# Side-chain swaps in a minibinder against ribosomal protein L14e

The starting design is an 84-residue minibinder with a helix and a four-stranded sheet, which lies against the 50S ribosomal protein L14e of a Candidatus Aenigmatarchaeota archaeon. All structures and binding outcomes here are computed, and none has been measured.

Target sequence: MEVGRICRKIAGREAGKYCVVLKKIDENFVLVTGPKQVTGVKRRKCNITHLQPTEHKIEIKEEASDEEVAKALNEQGILTKLNLKMAPAHSFKNASTKGAS

Starting design: ESYMQKYMRKELKKIAKDFVKTELGKKNPKITFKEFWEEEYEDDYGRPAYYYYLNLYYMDKNKKHILEIELDLNGNWELKIMEQ

In silico complex, binder last:
Amino acid sequence: MEVGRICRKIAGREAGKYCVVLKKIDENFVLVTGPKQVTGVKRRKCNITHLQPTEHKIEIKEEASDEEVAKALNEQGILTKLNLKMAPAHSFKNASTKGAS
Amino acid sequence: ESYMQKYMRKELKKIAKDFVKTELGKKNPKITFKEFWEEEYEDDYGRPAYYYYLNLYYMDKNKKHILEIELDLNGNWELKIMEQ
Repeated sequence: MEVGRICRKIAGREAGKYCVVLKKIDENFVLVTGPKQVTGVKRRKCNITHLQPTEHKIEIKEEASDEEVAKALNEQGILTKLNLKMAPAHSFKNASTKGAS
Repeated sequence: ESYMQKYMRKELKKIAKDFVKTELGKKNPKITFKEFWEEEYEDDYGRPAYYYYLNLYYMDKNKKHILEIELDLNGNWELKIMEQ
């Protein structure tokens, strides 16, 4: 996965949301950001097996700031394409946390 | 792997087994556990909030069913059937 590659997260709490690869950390991990204010994905280390790369790429520097990434996503015409929501998966829960009744 | 991680992994496997037992109507279903991991997020007050995940699959009538289960420190869980 190269710097600027647009990926969709496929595992964990941010699953279904898009992010941008900022840097290869090692063979198993990359640094990503949405940024959070744009896609909902926080700037963090992410296992590459939890990412599905897309055909989209933006031009950014390695370890670009969240502001720089947000600007690049907007200026390079990617934001409209990243607003697509995944269909929700079927889910099951235990009883919700005890809420006030 | 910390003590908390070991505890949460065992709890997640229990949830998975109970769910798959119900789905297959079997006491000892065959389950392939793929991955266990922890994620740290922030709650509404800026405090760390930890979530634990288990990915697994099981077979039913030659169809592969992939699951991901999320468990928090309060015992709340959510199980999702993953798209292939």

The binder's fourth strand runs alongside target residues His90 to Asn94, held by backbone hydrogen bonds from Trp77, Leu79 and Ile81. Binder Phe19, Leu79 and Ile81 gather around target Phe92. The first three strands meet a target loop containing Ala11, Gly12 and Arg13, and the first also reaches target Arg44 and His50. Each mutant is made from the current lead, the best design so far, and compared with it.

## 1. Glu70Asn and Ile81Phe

With Glu70Asn and Ile81Phe together, the mutant ranks far worse than the starting design. Binder Glu70, on the third strand, forms a salt bridge with target Arg13 that neutral asparagine cannot make. Binder Ile81 pairs its backbone with target His90 and rests against target Phe92, where a ring needs more room. The mutant has no reliable placement on the target, and this pairing cannot separate the swaps' effects.

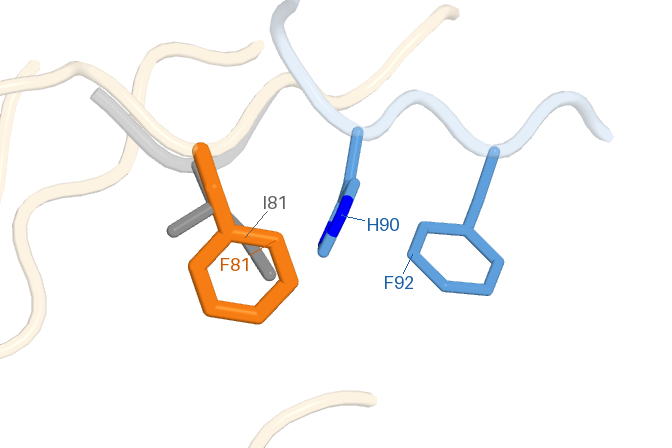
Ile81Phe is shown near target His90 and Phe92, with the old side chain gray, the new one orange and target residues blue. In every panel, a dashed line is a polar contact in that particular model; the text follows the consensus of the predictions, so the two can differ.

## 2. Leu79Asp

Leu79Asp gives much lower predicted affinity. Binder Leu79, on the fourth strand, both hydrogen-bonds to the backbone of target Phe92 and lies against that residue. Aspartate puts a charge in this nonpolar setting and is a poor strand former, either of which could explain why the model finds no dependable binding mode.

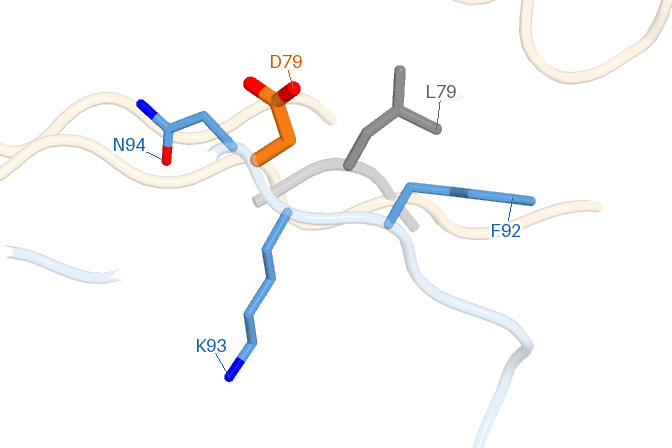
Leu79Asp, laid onto the earlier design's pose, is shown with target Phe92, Lys93 and Asn94.

## 3. Met82Phe

The Met82Phe mutant underperforms in silico. Binder Met82, on the fourth strand, only grazes target Ile10, whereas phenylalanine settles against target Met86 and Pro88. Binder Lys80 gains contact with target Pro88, and binder Ile81 and Glu83 with target Ala89, while binder Glu78 stops leaning on target Ser91. These mostly added contacts do not explain the decline.

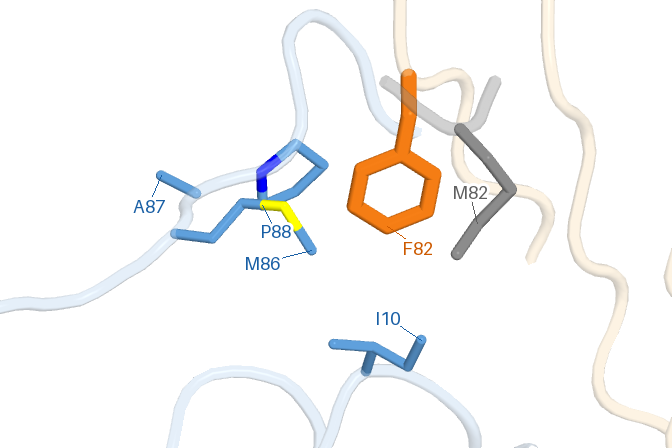
Met82Phe is shown with target Ile10, Met86, Ala87 and Pro88.

## 4. Tyr53Ile

Tyr53Ile is predicted to diminish binding. From the binder's second strand, Tyr53 covers target Gly12 and Arg13 and hydrogen-bonds to the Arg13 backbone. Isoleucine is shorter and has no hydroxyl, so it probably gives up a hold on the loop that this design relies on. The mutant's position on the target is uncertain.

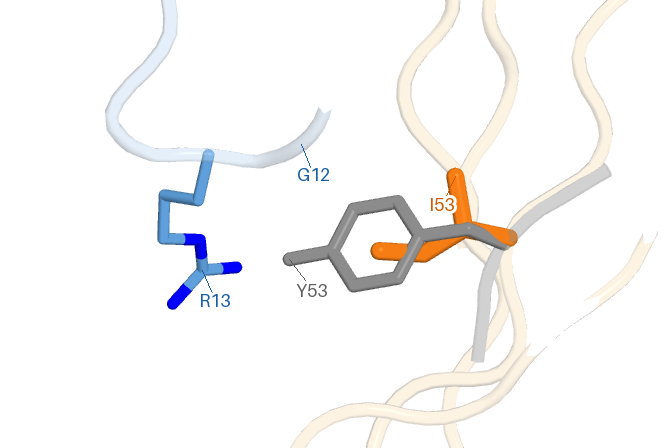
Tyr53Ile is shown with target Gly12 and Arg13.

## 5. Glu70Asn

On its own, Glu70Asn ranks far worse, and no trustworthy complex emerges. The swap shortens the binder side chain and removes the charge that pairs with target Arg13. It is therefore enough to produce a drop like that of mutant 1, leaving the effect of Ile81Phe unknown.

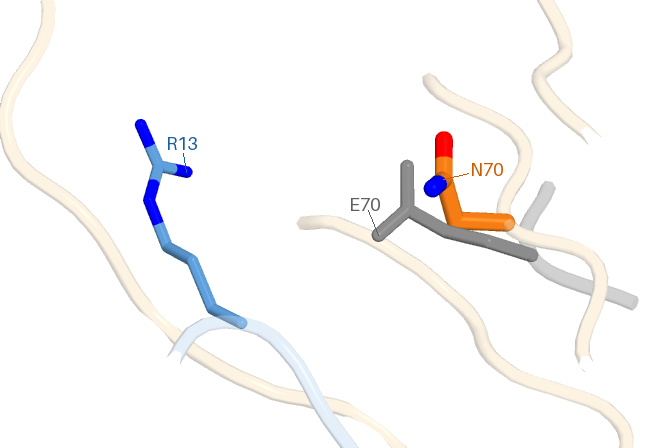
Glu70Asn is shown with target Arg13.

## 6. Glu39Met

Predicted affinity is much lower with Glu39Met. Binder Glu39, on the first strand, hydrogen-bonds to the backbone of target Arg13. Methionine has a similar length but no carboxylate, and the loss of that polar anchor may be why the mutant finds no settled position.

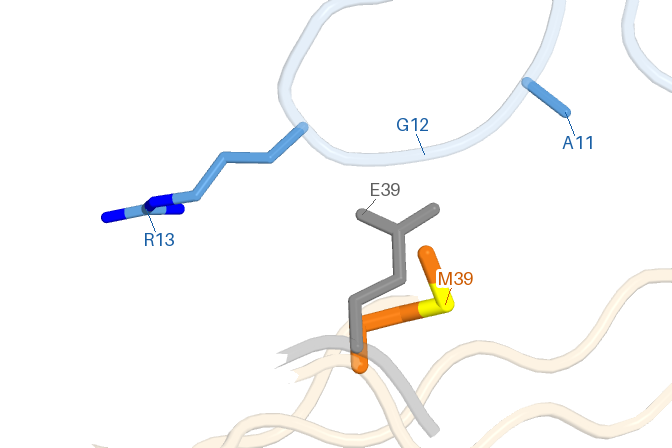
Glu39Met, laid onto the earlier design's pose, is shown with target Ala11, Gly12 and Arg13.

## 7. Glu42Arg and Tyr51Phe

The mutant carrying Glu42Arg and Tyr51Phe ranks worse. Binder Glu42, on the first strand, just brushes target Lys42, so arginine brings like charges together. Binder Tyr51, on the second strand, lies against target Arg13, and phenylalanine keeps the ring but drops the hydroxyl. The modelled complex is unreliable, and either swap could be responsible.

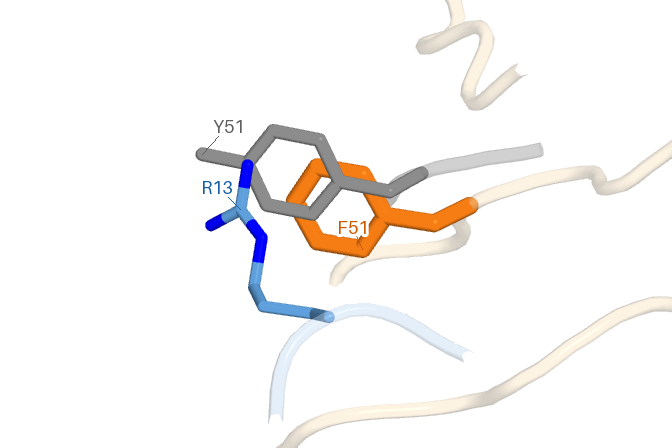
Tyr51Phe is shown with target Arg13.

## 8. Trp37Phe

Trp37Phe underperforms by a wide margin in silico. Binder Trp37, on the first strand, spans target Ala11 in the loop and His50 in a helix. A single ring may be too small to bridge the two, and the model no longer places the binder with any certainty.

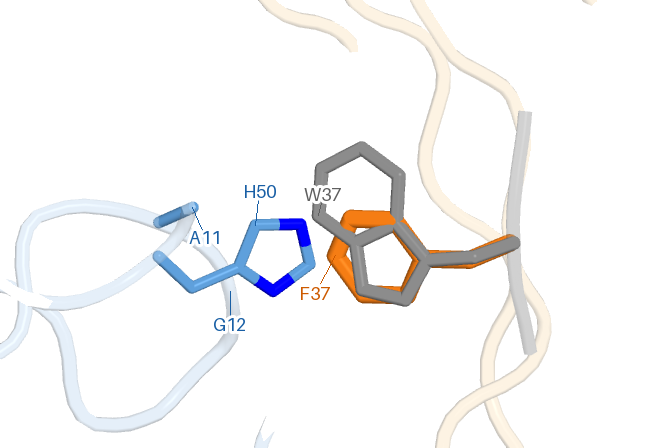
Trp37Phe, laid onto the earlier design's pose, is shown with target Ala11, Gly12 and His50.

## 9. Glu70Ala

Glu70Ala lowers predicted affinity, though less steeply than Glu70Asn. Alanine likewise cannot form the salt bridge to target Arg13, and it too leaves the docking unresolved. That a polar and a nonpolar replacement both fall behind suggests that the charge matters. The starting design is still the current lead.

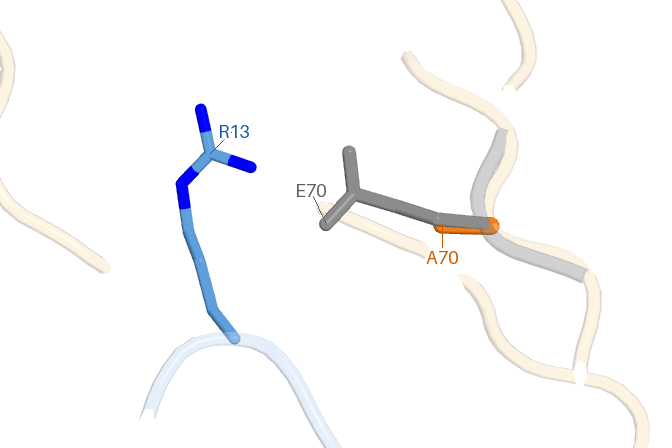
Glu70Ala, laid onto the earlier design's pose, is shown with target Arg13.

## 10. Glu68Asn

Glu68Asn ranks far better. Binder Glu68, on the third strand, touches target Ala11 and hydrogen-bonds to the backbone of target Gly12. Asparagine keeps both interactions and adds contact with target Ala15. A shorter, neutral amide plausibly fits this stretch of small, uncharged residues better than a carboxylate.

The binder also shifts. Its Asn55 now hydrogen-bonds to the backbone of target Ile10, its Ile66 touches that residue, and its Lys80 bonds to the backbone of target Arg13. In exchange, binder Glu40 and Tyr41 let go of target Arg44, and Tyr41 also leaves target Glu14. This mutant becomes the current lead.

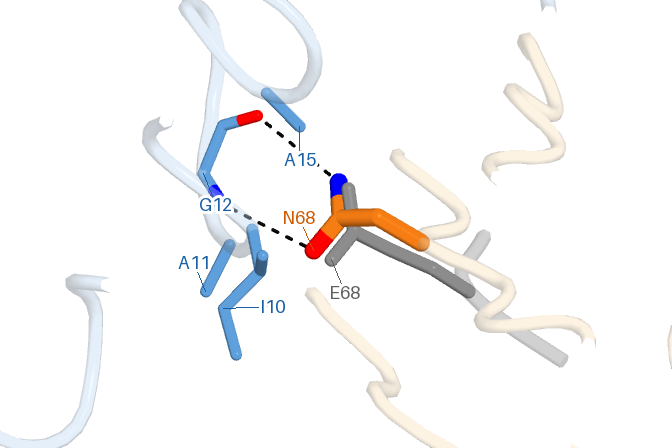
Glu68Asn is shown with target Ile10, Ala11, Gly12 and Ala15.

## 11. Met82Phe

Made in the Asn68 design, Met82Phe ranks worse. After the shift, binder Met82 nestles among target Arg8, Ile10, Ala15 and Gly16. Phenylalanine keeps the others but loses Arg8, and binder Glu83 loses its backbone hydrogen bond to that arginine. Flexible methionine may follow this surface more easily than a rigid ring.

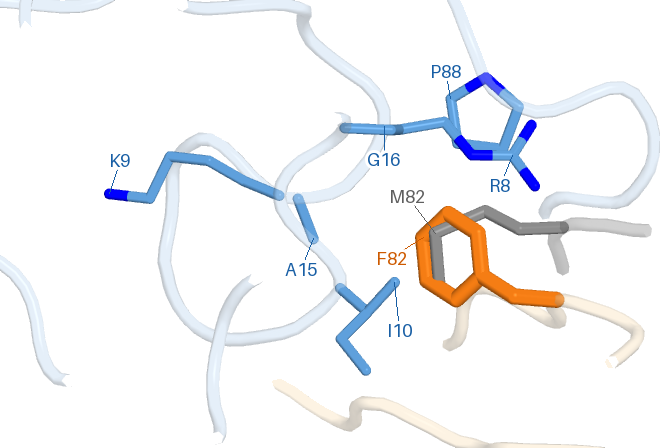
Met82Phe is shown with target Arg8, Ile10, Ala15, Gly16 and their neighbors.

## 12. Glu70Asn

Glu70Asn is predicted to diminish binding sharply in the current lead. Binder Glu70 still forms its salt bridge with target Arg13 after the shift, and without it the mutant has no credible docking. The gain from Asn68 apparently does not make this charge pair dispensable.

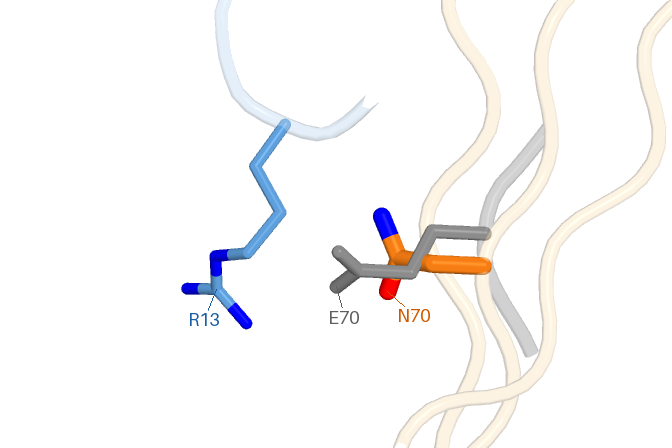
Glu70Asn is shown with target Arg13.

## 13. Leu79Ile and Met82Phe

Combining Leu79Ile with Met82Phe gives lower predicted affinity. Binder Ile79 keeps the backbone bond to target Phe92 but not leucine's side-chain contact. Binder Phe82 touches the same target residues as methionine, including Arg8 this time. However, the hydrogen bonds from binder Lys80 to target Arg13 and from binder Glu83 to target Arg8 disappear. Since Met82Phe alone also ranks worse, the decline need not come from Leu79Ile.

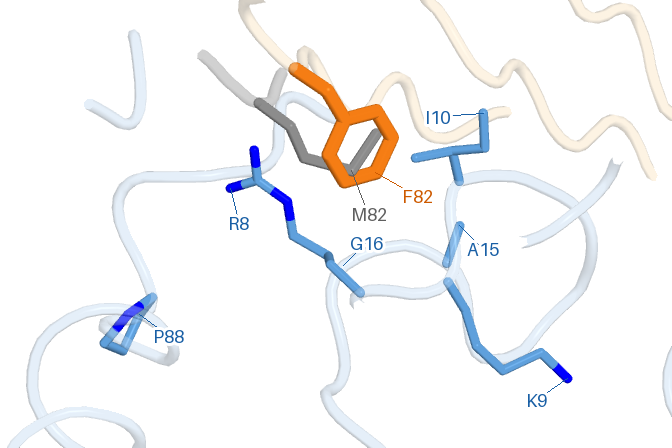
Met82Phe is shown with target Arg8, Lys9, Ile10, Ala15, Gly16 and Pro88.

## 14. Tyr53Ile and Leu79Ile

The mutant with Tyr53Ile and Leu79Ile outperforms the current lead in silico. In the shifted arrangement, binder Tyr53 touches only target Gly12, and isoleucine preserves that contact. With no tyrosine hydrogen bond left to lose, the swap may cost less than in mutant 4. Binder Ile79, a good strand former, keeps the backbone pairing with target Phe92 while giving up the side-chain contact.

Elsewhere, binder Tyr41 regains target Glu14, and binder Glu42 forms a backbone hydrogen bond to target Arg13 and a salt bridge with target Lys36. Neither swap can be credited alone, and both are carried forward in the new lead.

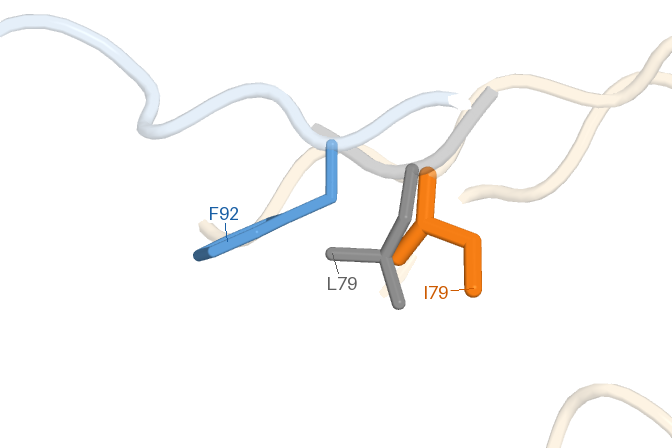
Leu79Ile is shown with target Phe92.

## 15. Tyr51Leu

Tyr51Leu ranks far worse. Leucine still touches target Arg13, as binder Tyr51 does, but the contacts that binder Tyr41 and Glu42 gained in mutant 14 are lost. An aromatic ring offers arginine a flat face, and here it may also help hold the neighboring first strand against the target.

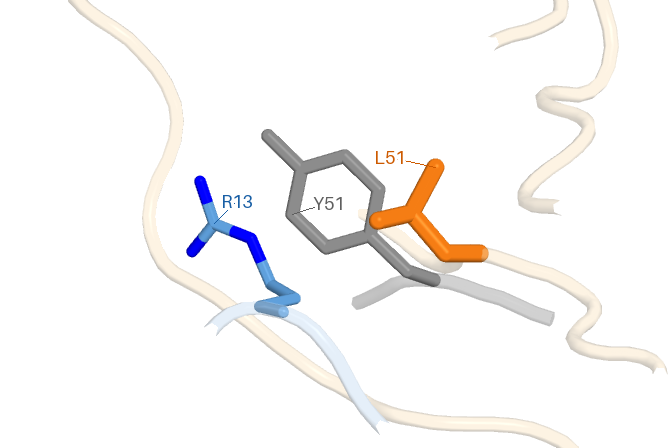
Tyr51Leu is shown with target Arg13.

## 16. Glu39Gly

With Glu39Gly, predicted affinity falls steeply and the binder has no well-defined placement. In the current lead, binder Glu39 forms a salt bridge with target Arg44. Glycine removes it and may loosen the strand. Taken with Glu39Met, this suggests that the carboxylate is useful in both arrangements, although its partner differs.

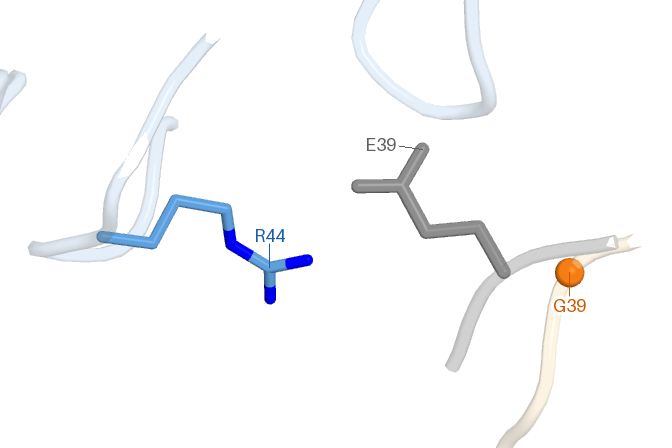
Glu39Gly is shown with target Arg44.

## 17. Glu70Arg and Glu83His

Together, Glu70Arg and Glu83His underperform badly in silico, with no convincing complex. Binder Glu70 lies against target Arg13 and pairs with its charge, so arginine would turn attraction into repulsion. Binder Glu83, on the fourth strand, now only skims target Arg8. The other swaps at position 70 make the charge reversal the likelier cause, though it is not isolated.

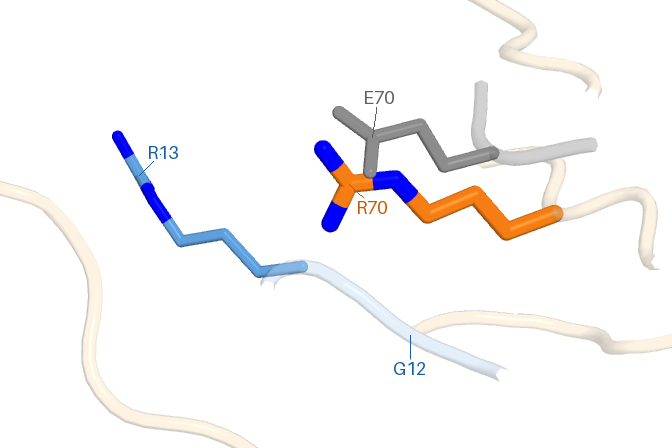
Glu70Arg is shown with target Gly12 and Arg13.

## 18. Glu35Arg and Ile79Glu

The pair Glu35Arg and Ile79Glu is predicted to diminish binding greatly. Binder Glu35, on the first strand, hydrogen-bonds to target His50, and arginine replaces an acceptor with a long, positive donor. Ile79Glu puts a charge beside target Phe92, as Leu79Asp does. Either could account for the model's failure to settle on a binding mode.

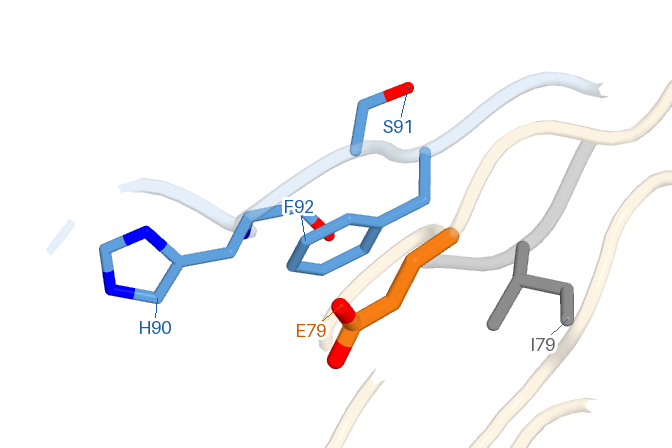
Ile79Glu, laid onto the earlier design's pose, is shown with target His90, Ser91 and Phe92.

## 19. Asn68Glu and Lys80Leu

Asn68Glu with Lys80Leu ranks far worse, and the docking becomes uncertain. Binder Asn68 fits against target Ala11, Gly12 and Ala15, and restoring glutamate undoes the swap of mutant 10. Binder Lys80 hydrogen-bonds to the backbone of target Arg13 and Ala15, which a leucine side chain cannot do. Both swaps plausibly weaken the modelled hold on this loop, in unknown shares.

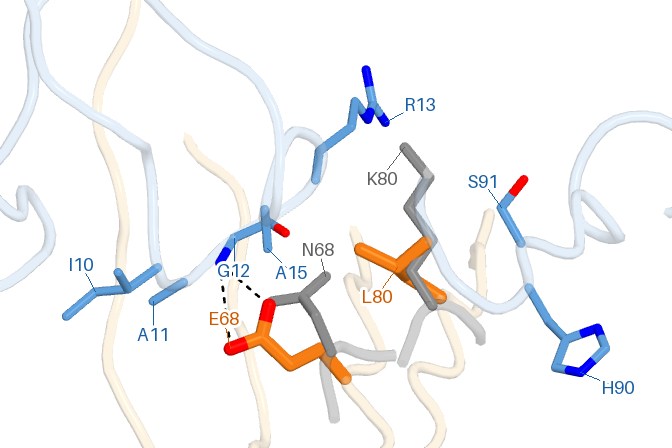
Lys80Leu and Asn68Glu are shown with target Ile10 to Arg13, Ala15, His90 and Ser91.

## The final design and what the target favors

The best design overall is mutant 14, which carries Tyr53Ile, Glu68Asn and Leu79Ile. It ranks far better than the starting design, and its interface is predicted with confidence.

Final design: ESYMQKYMRKELKKIAKDFVKTELGKKNPKITFKEFWEEEYEDDYGRPAYYYILNLYYMDKNKKHILNIELDLNGNWEIKIMEQ

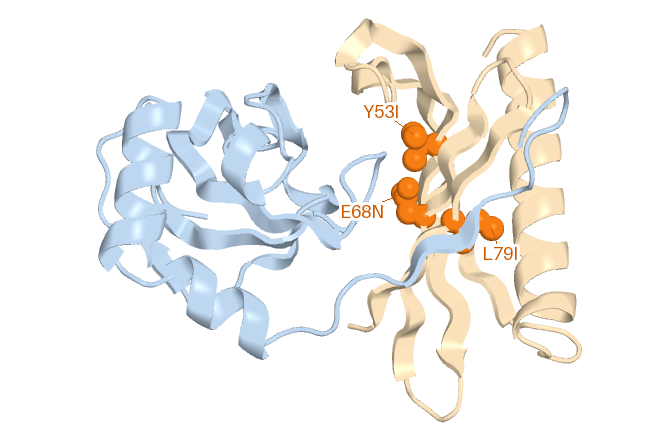
The final complex is shown with the target pale blue, the binder pale orange and the side chains that differ from the start as orange spheres.

The predictions favor a close fit to the target loop from Ile10 to Ala15. On the binder, this means a small neutral amide at 68, glutamate at 70 to pair with target Arg13, and tyrosine at 51 to lie against it. Binder Lys80 bonds to the loop's backbone, though it is never changed alone. Methionine is preferred to phenylalanine at 82, while isoleucine at 53 is favored only in the company of Asn68 and Ile79.

On the binder's first strand, the predictions favor the broad ring of Trp37 between target Ala11 and His50, and acidic Glu39 facing target Arg44. Binder Glu42 also pairs with target Lys36 and Lys42. The fourth strand keeps its backbone pairing with target His90, Phe92 and Asn94, and is best served by a hydrophobic residue at 79.

The changes to avoid, by these predictions, are removing the binder's acids at 39 and 70, shrinking its aromatics at 37 and 51, and placing an acid at 68 or 79. Added contacts alone are no guarantee of higher predicted affinity, and a swap's value can change once the binder shifts.